Side chains at the interface of a minibinder and an oxidase family protein

The starting design was an 84-residue helical minibinder that lay with its second and third helices against a pyridoxamine 5'-phosphate oxidase family protein from Candidatus Saccharibacteria.

Target sequence: MNNFNSVRVGCLATTNADGSPRATPLHFALTDTQLVWLSSETAVHSQNISRDPRVSFTMWKSPTIALRIDGTARVASGDEARALTRAFREKLGNSPKLPGAFVYAVDRVK

Starting design: SRAVREARRKLQAVMAQVNGPPKSAAEYEALQDELFALLVTATALIVQFAGDPKILAELDKMVDDMVFHHSYADYLEGEAIKNS

Backbone model:
Amino acid sequence: MNNFNSVRVGCLATTNADGSPRATPLHFALTDTQLVWLSSETAVHSQNISRDPRVSFTMWKSPTIALRIDGTARVASGDEARALTRAFREKLGNSPKLPGAFVYAVDRVK
Amino acid sequence: SRAVREARRKLQAVMAQVNGPPKSAAEYEALQDELFALLVTATALIVQFAGDPKILAELDKMVDDMVFHHSYADYLEGEAIKNS
């Protein structure tokens, strides 16, 4: 059974203003239904998402065991943001805060 | 090991630059490139030292620092673009 609970780093693909791709390594968490990360709203990859929310996220355990999640990224708010932040911190512990950090989520498509 | 110490030294130098005085967007992008190169180096070292739990724990912590500072440099790049 392939699970990625122990995998902490993956790669986010976003689209730059000129249409070119950008790949960003990020710490992430998975819930049953969502891919989650915390990033500053002014980071370049966050500005890319604000312009075009379509993303792809790749993680892997080995050369033959990998997962790609495609979808639209959105900023979570309210009770959802609190729950997703908790899931992130449970997996990754407390990390230094990024200024203006938001909780980003992609709803998982099976 | 000498390779792990060198990687740590390089990481500490890049982190000092990211955390140092304000830089241009292009400079923060270059620091992100250096952090990506260190991630590649760390991956190779993790394979090389797979049988040494103490070295693996150190490398794991270094990878976490690399990813965080990449994110922070990405934020700083974004700020520099907005302020240019």
């Amino acid at each position: 059974m392939n699970n990625f609970n122990s995998v902490r780093v993956g790669c986010l693909a976003t689209t730059n203003a000129d249409g070119s791709p950008r790949a960003t390594p990020l710490h992430f968490a998975l819930t049953d239904t969502q891919l989650v990360w915390l990033s500053s709203e002014t980071a370049v990859h966050s500005q890319n998402i604000s312009r075009d929310p379509r993303v792809s996220f790749t993680m892997w355990k080995s050369p033959t065991i990998a997962l790609r999640i495609d979808g639209t990224a959105r900023v979570a708010s309210g009770d959802e943001a609190r729950a997703l932040t908790r899931a992130f911190r449970e997996k990754l512990g407390n990390s230094p805060k990024l200024p203006g950090a938001f909780v980003y989520a992609v709803d998982r498509v099976k | 090991s000498r390779a792990v110490r060198e990687a740590r030294r390089k990481l500490q130098a890049v982190m000092a630059q990211v955390n140092g005085p304000p830089k241009s967007a292009a400079e923060y992008e270059a620091l992100q490139d250096e952090l990506f190169a260190l991630l590649v180096t760390a991956t190779a070292l993790i394979v090389q030292f797979a049988g040494d739990p103490k070295i693996l724990a150190e490398l794991d912590k270094m990878v976490d620092d690399m990813v965080f500072h990449h994110s922070y440099a990405d934020y700083l790049e974004g700020e520099a673009i907005k302020n240019s």

Helix 2 met the target's strand residues R22 and P25. Helix 3 made most of the contacts, running from the target's R8, across P25 to H27, to T42 through H45, with the loop residues P96, L98 and P99 alongside. All structures and binding changes here were computed predictions, with nothing measured in the lab. Each candidate carried swaps in the binder and was compared with the parent sequence, the best design up to that point.

The first candidate combined D64R and H70Y. D64 had formed a salt bridge with the target's R8 and a hydrogen bond with its H27, while H70 had packed on its P25. After these swaps, the binder was predicted to bind far more loosely. No reliable pose emerged, and the parent stayed. An arginine facing R8 probably replaced attraction with repulsion, although the tyrosine may also have contributed.

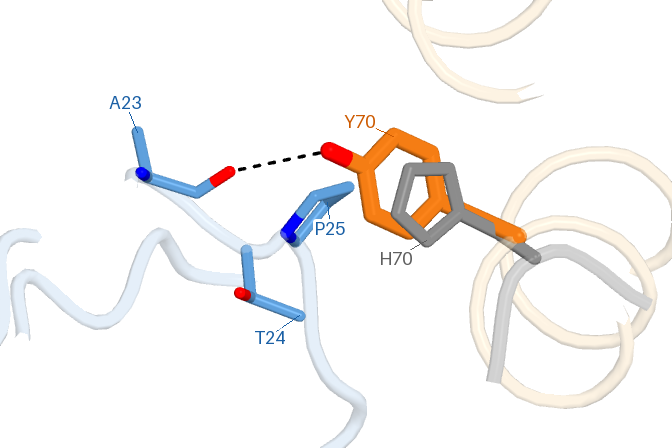
H70Y beside the target's A23, T24 and P25, with the old side chain gray, the new one orange and target residues blue. Dashes in these pictures mark polar contacts in a single prediction; the description keeps to bonds found in a majority of the models.

Next came D60E and S71D. D60 had paired with the target's R8, and S71 had only grazed its P25, L26 and L98. With these swaps, predicted binding improved, and both entered the parent sequence. E60 made no lasting target contact, but D71 packed on L26 and L98 and hydrogen-bonded to the target's S39. Filling that space plausibly helped, though neither swap was tested alone.

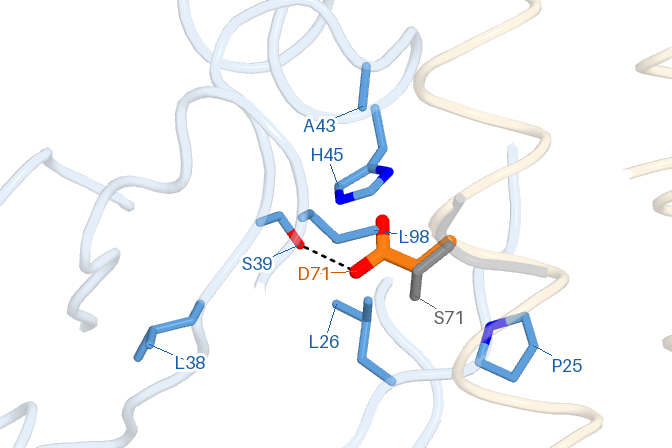
S71D among the target's L26, S39 and L98.

Two changes were then made to the binder, D71V and Y75M. D71 had its new contacts, and Y75 had rested on the target's S40, A43 and P99. The computed outcome was essentially no change, so the parent was kept. Valine preserved the packing without the S39 hydrogen bond, and methionine covered the same residues as tyrosine. This suggested that occupying these sites mattered more than the particular polar groups.

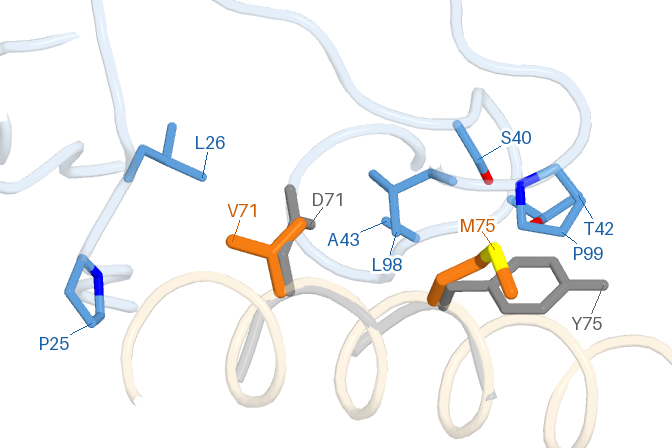
D71V and Y75M near the target's L26, S40, A43, L98 and P99.

In helix 2, F36R replaced a phenylalanine that had packed on the target's P25. The predicted outcome, against the parent sequence, was a gain, and R36 was carried forward. The arginine only brushed the target's A23 and P25, and the binder's D74 lost a hydrogen bond to the backbone of the target's H45. The contacts did not explain the gain.

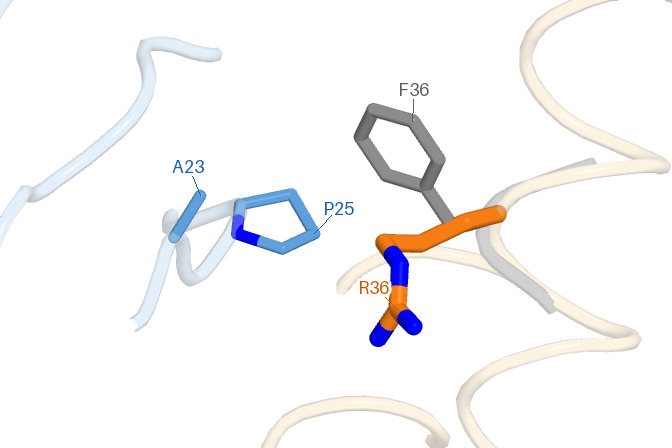
F36R beside the target's A23 and P25.

E77S and E79D shortened two side chains in helix 3. E77 had bridged to the target's R22 and packed on its V44, while E79 had packed against and hydrogen-bonded to its T42. After these swaps, the modelled binder bound much more loosely, and both were dropped. S77 had no consistent contact and D79 scarcely reached T42. The binder's E29 picked up R22, but apparently could not compensate for the lost reach.

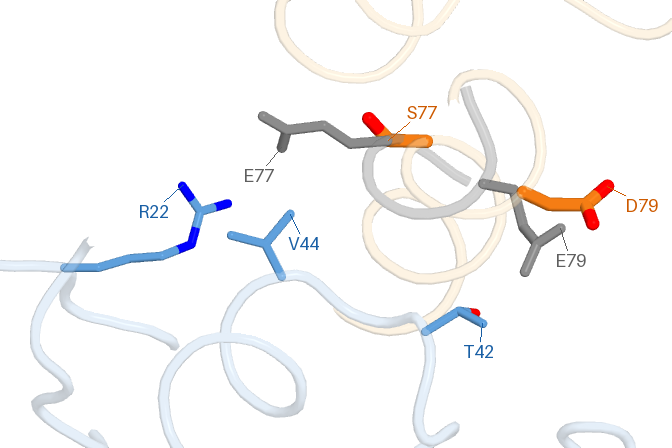
E77S and E79D near the target's R22, T42 and V44.

E77N was paired with K82R. E77 again started on the target's R22 and V44, and K82 had made only glancing contact with its T42. With this pair, binding was predicted to improve, and the candidate became the parent. N77 kept the V44 packing, R82 packed on T42, and the binder's E29 took over the salt bridge to R22. The binder's D74 also regained its bond to the target's H45 backbone. The benefit may have come from covering T42 while keeping R22 paired, but could not be assigned to either swap.

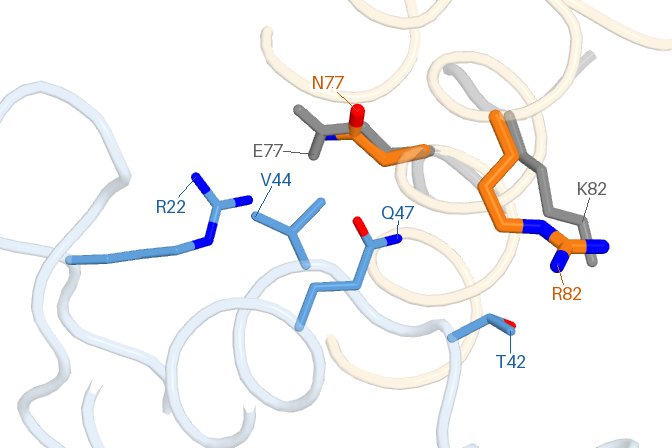
E77N and K82R near the target's R22, T42, V44 and Q47.

The following changes were F68L and I81V. F68 had lain against the target's P96 and L98, whereas I81 had hardly met its V44. The computed outcome was a steep decline, with no dependable pose, and the parent stood. Aromatic rings stack well on proline, so losing the ring at 68 was the likelier cause, though it was not isolated.

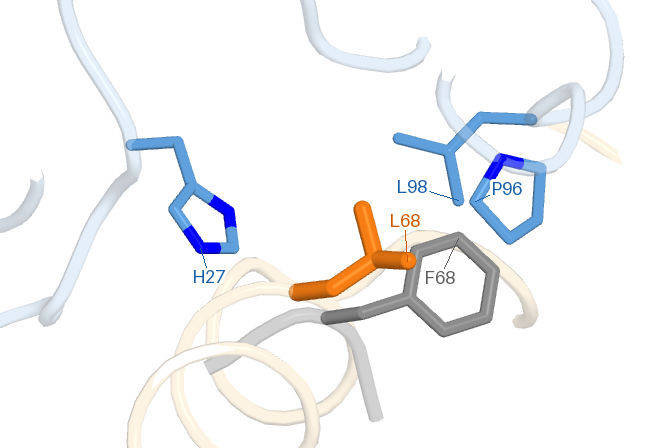
F68L, laid onto the parent's pose, with the target's H27, P96 and L98.

D71P altered the residue that had packed on the target's L26 and L98 and bonded to its S39. Relative to the parent, the predicted outcome was a large loss, and the swap was discarded. The binder could not be placed with confidence. Serine, aspartate and valine had all been accommodated here, so proline, which lacks a backbone amide hydrogen, probably disrupted helix 3.

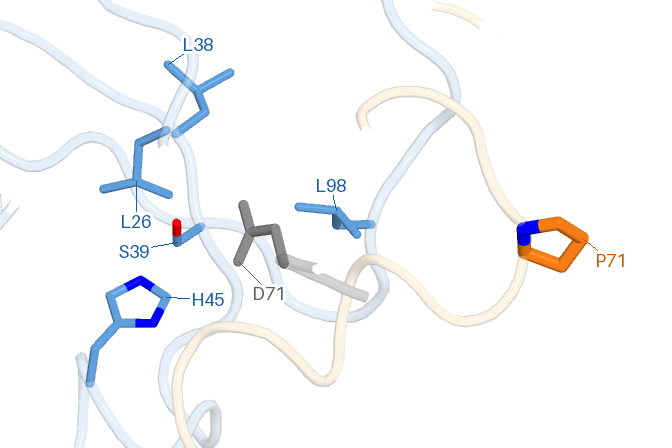
D71P, laid onto the parent's pose, near the target's L26, S39 and L98.

Q32Y and D64Y introduced two tyrosines. Q32 had hydrogen-bonded to the target's R22, and D64 had engaged its R8 and H27. After these swaps, the binder was expected to bind far more loosely, and neither was kept. The pose became uncertain. Bulky rings may have crowded these polar sites, and tyrosine could not replace the charge at 64.

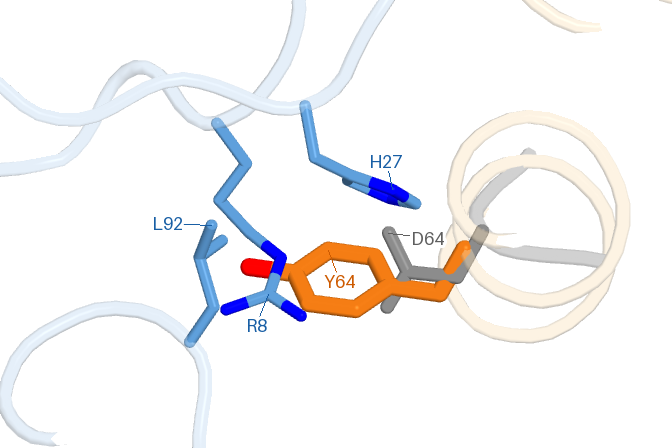
D64Y, laid onto the parent's pose, near the target's R8, H27 and L92.

N77D turned the amide that had packed on the target's V44 into a carboxylate. With this swap, predicted binding weakened sharply, so N77 remained. D77 only skimmed V44, and the binder's H70, D71 and Y72 lost packing on the target's T24, L98 and P99, respectively. Glutamate had been workable here, so charge alone was an unlikely explanation. Perhaps a short acid held its charge near V44 without reaching the target's R22.

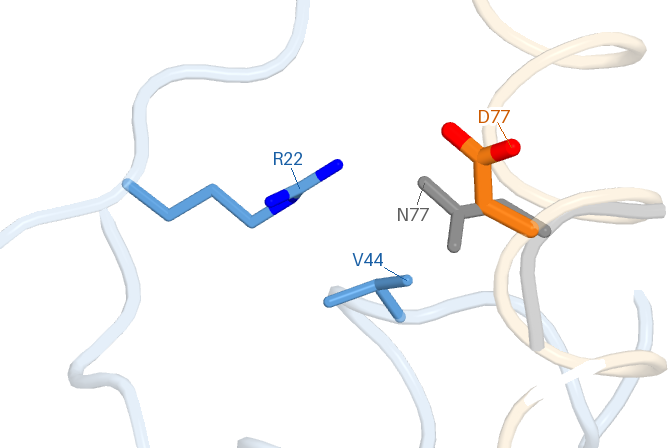
N77D beside the target's R22 and V44.

The change G78Q added a side chain where glycine had hydrogen-bonded through its backbone to the target's Q47. The modelled outcome was a severe decline, and glycine stayed. Q78 packed on the target's T42 and bonded to Q47, but the binder's E29 and Q32 both lost the target's R22. The added bulk probably shifted the binder, trading distant contacts for local ones.

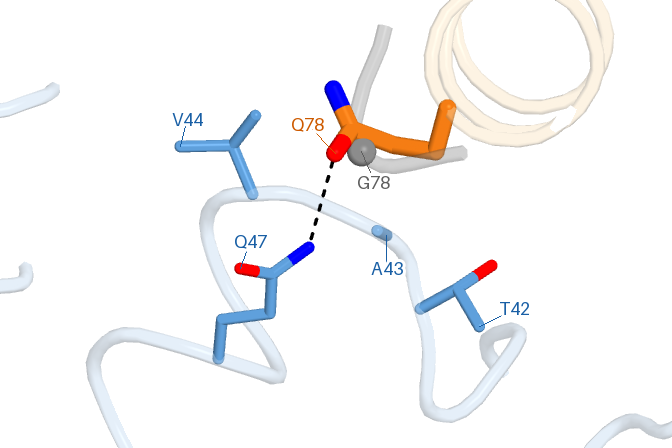
G78Q among the target's T42, A43, V44 and Q47.

D74E came with Y75K. D74 had bridged to the target's R22, packed along its A43 to H45, and hydrogen-bonded to V44 and H45. Y75 had covered the target's S40, A43 and P99. Compared with the parent, the predicted outcome was a wash, and the parent was retained. E74 preserved most of the network and added a bond to the target's T24. K75 kept S40 and made a backbone bond to the target's T42, while the binder's Q32 and Y72 lost contacts. Gains and losses may have cancelled.

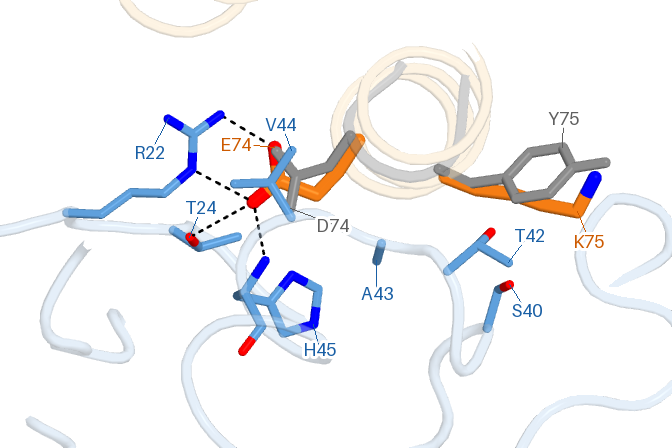
D74E and Y75K near the target's R22, T24, S40 and T42 through H45.

Another candidate carried V63A and D64E. V63 had lightly touched the target's V9, and D64 had held both its R8 and H27. After these swaps, the binder was predicted to bind much more loosely, and they were set aside. A63 had no stable contact. E64 kept the R8 salt bridge but lost H27, and the binder's F68 and D71 slipped off the target's L98. Side-chain length at 64 seemed to matter as well as charge, although V63A could have shared responsibility.

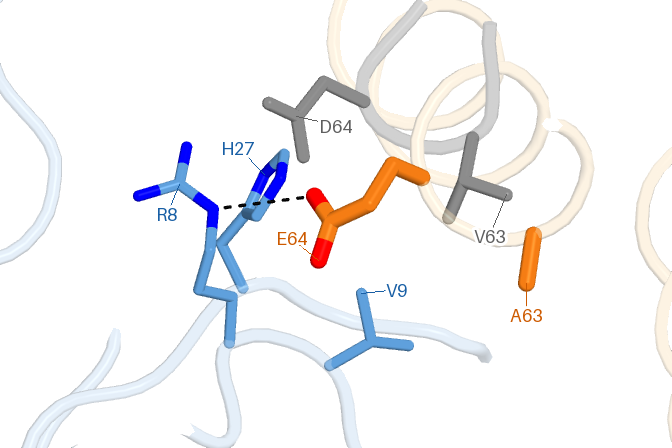
V63A and D64E near the target's R8, V9 and H27.

V67E replaced a valine nestled against the target's V9, P25, L26 and H27. With this swap, computed binding weakened greatly, and V67 was kept. No trustworthy pose was found. Burying a carboxylate in this largely nonpolar patch would likely strip away its water with little in return.

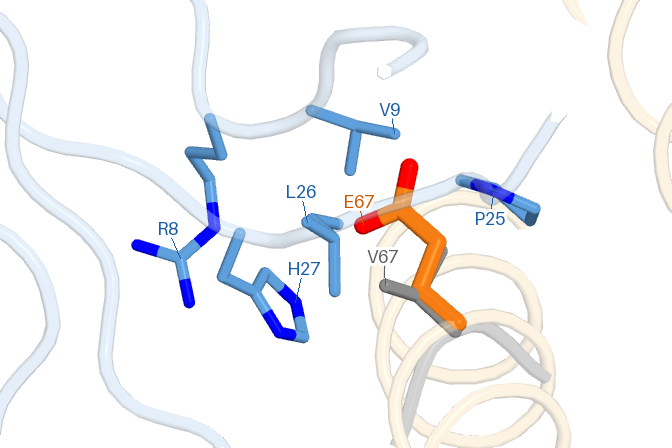
V67E, laid onto the parent's pose, against the target's V9, P25, L26 and H27.

The change E29N removed the acid that had taken up the salt bridge to the target's R22. The predicted outcome was a large decline, leaving the parent unchanged. The complex had no well-defined arrangement. A shorter, neutral side chain could not form that bridge, which had perhaps become important once position 77 was uncharged.

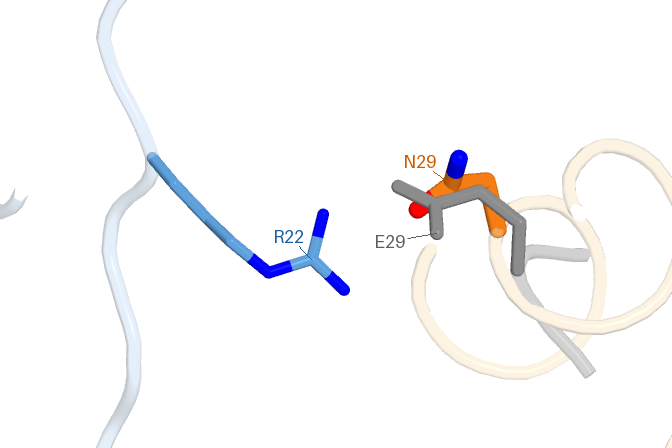
E29N, laid onto the parent's pose, beside the target's R22.

E79D was then tried alone, shortening the glutamate that had hydrogen-bonded to the target's T42. Against the parent, the modelled outcome was a heavy loss, and E79 stayed. D79 barely reached T42, and the binder's D71 and Y72 lost contacts with the target's S39, L98 and P99. Since charge was unchanged, reach was the likely issue, and it may also have hurt the earlier pairing with E77S.

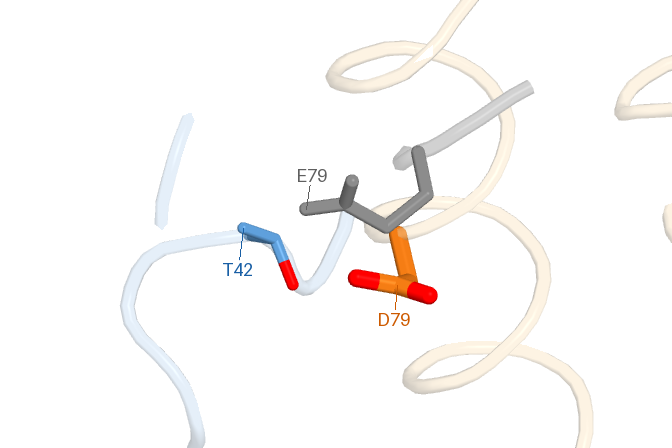
E79D beside the target's T42.

Q32A and D64A trimmed away the groups that had bonded to the target's R22 and to its R8 and H27, respectively. After these swaps, the binder was expected to bind far more loosely, and both were rejected. The pose was unreliable. As alanine adds no bulk, missing polar contacts were a likelier cause than crowding.

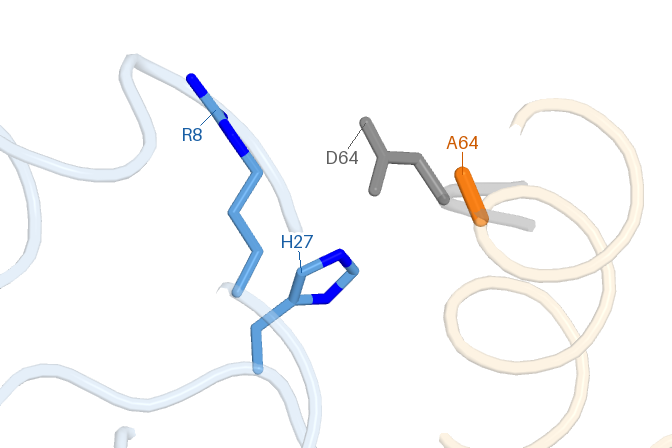
D64A near the target's R8 and H27.

L39F was combined with D74E. L39 had packed on the target's P25, and D74 had linked its R22 with A43 through H45. With these swaps, predicted binding weakened greatly, and the parent held. F39 packed on the target's V9 instead, and the binder's Q32 lost R22. E74 made the same contacts as in the neutral result with Y75K, which pointed toward the larger ring at 39 without proving it responsible.

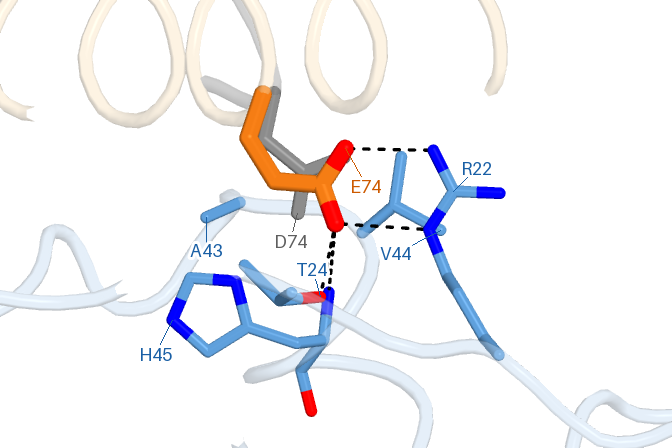
D74E among the target's R22, T24, A43, V44 and H45.

Two further changes were D74F and I81M. D74 had anchored the network around the target's R22 and H45, while I81 had just brushed its V44. The computed outcome was a steep decline, with no credible pose, and neither was adopted. Phenylalanine could supply neither the salt bridge nor the side-chain hydrogen bonds of aspartate or glutamate, making it the more probable cause.

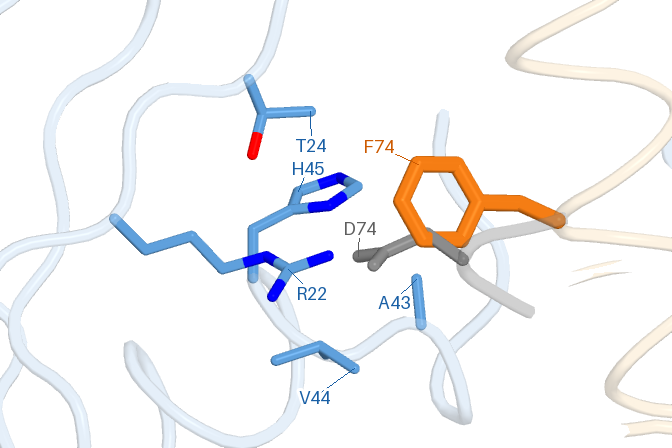
D74F among the target's R22, T24, A43, V44 and H45.

The best design overall therefore carried F36R, D60E, S71D, E77N and K82R. It was predicted to bind far better than the starting design, with a confidently modelled interface.

Final design: SRAVREARRKLQAVMAQVNGPPKSAAEYEALQDELRALLVTATALIVQFAGDPKILAELEKMVDDMVFHHDYADYLNGEAIRNS

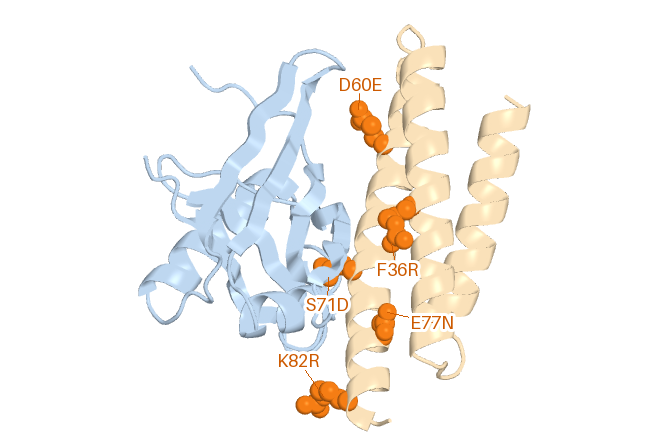
The whole final complex, with the target pale blue, the binder pale orange and side chains that differ from the start as orange spheres.

For this target, the predictions favored a nonpolar center flanked by well-placed polar groups. Single swaps gave the clearest support for the binder's V67 on the target's V9 and P25 to H27, E29 opposite its R22, neutral N77 on its V44, a side-chain-free G78 near its Q47, and E79 reaching its T42. Arginine was preferred over phenylalanine at binder position 36, for unclear reasons.

Paired swaps pointed, less certainly, to aspartate at binder position 64 for the target's R8 and H27, an acid at 74 and glutamine at 32 for its R22, leucine at 39 for its P25, an aromatic ring at 68 for its P96 and L98, and arginine at 82 for its T42. Binder position 71 appeared to accept aspartate or valine, and 75 several long side chains. The predictions disfavored charge at 67, proline at 71, bulk at 78 and short acids at 77 or 79, and they warned against adding a local contact at the expense of the rest of the interface.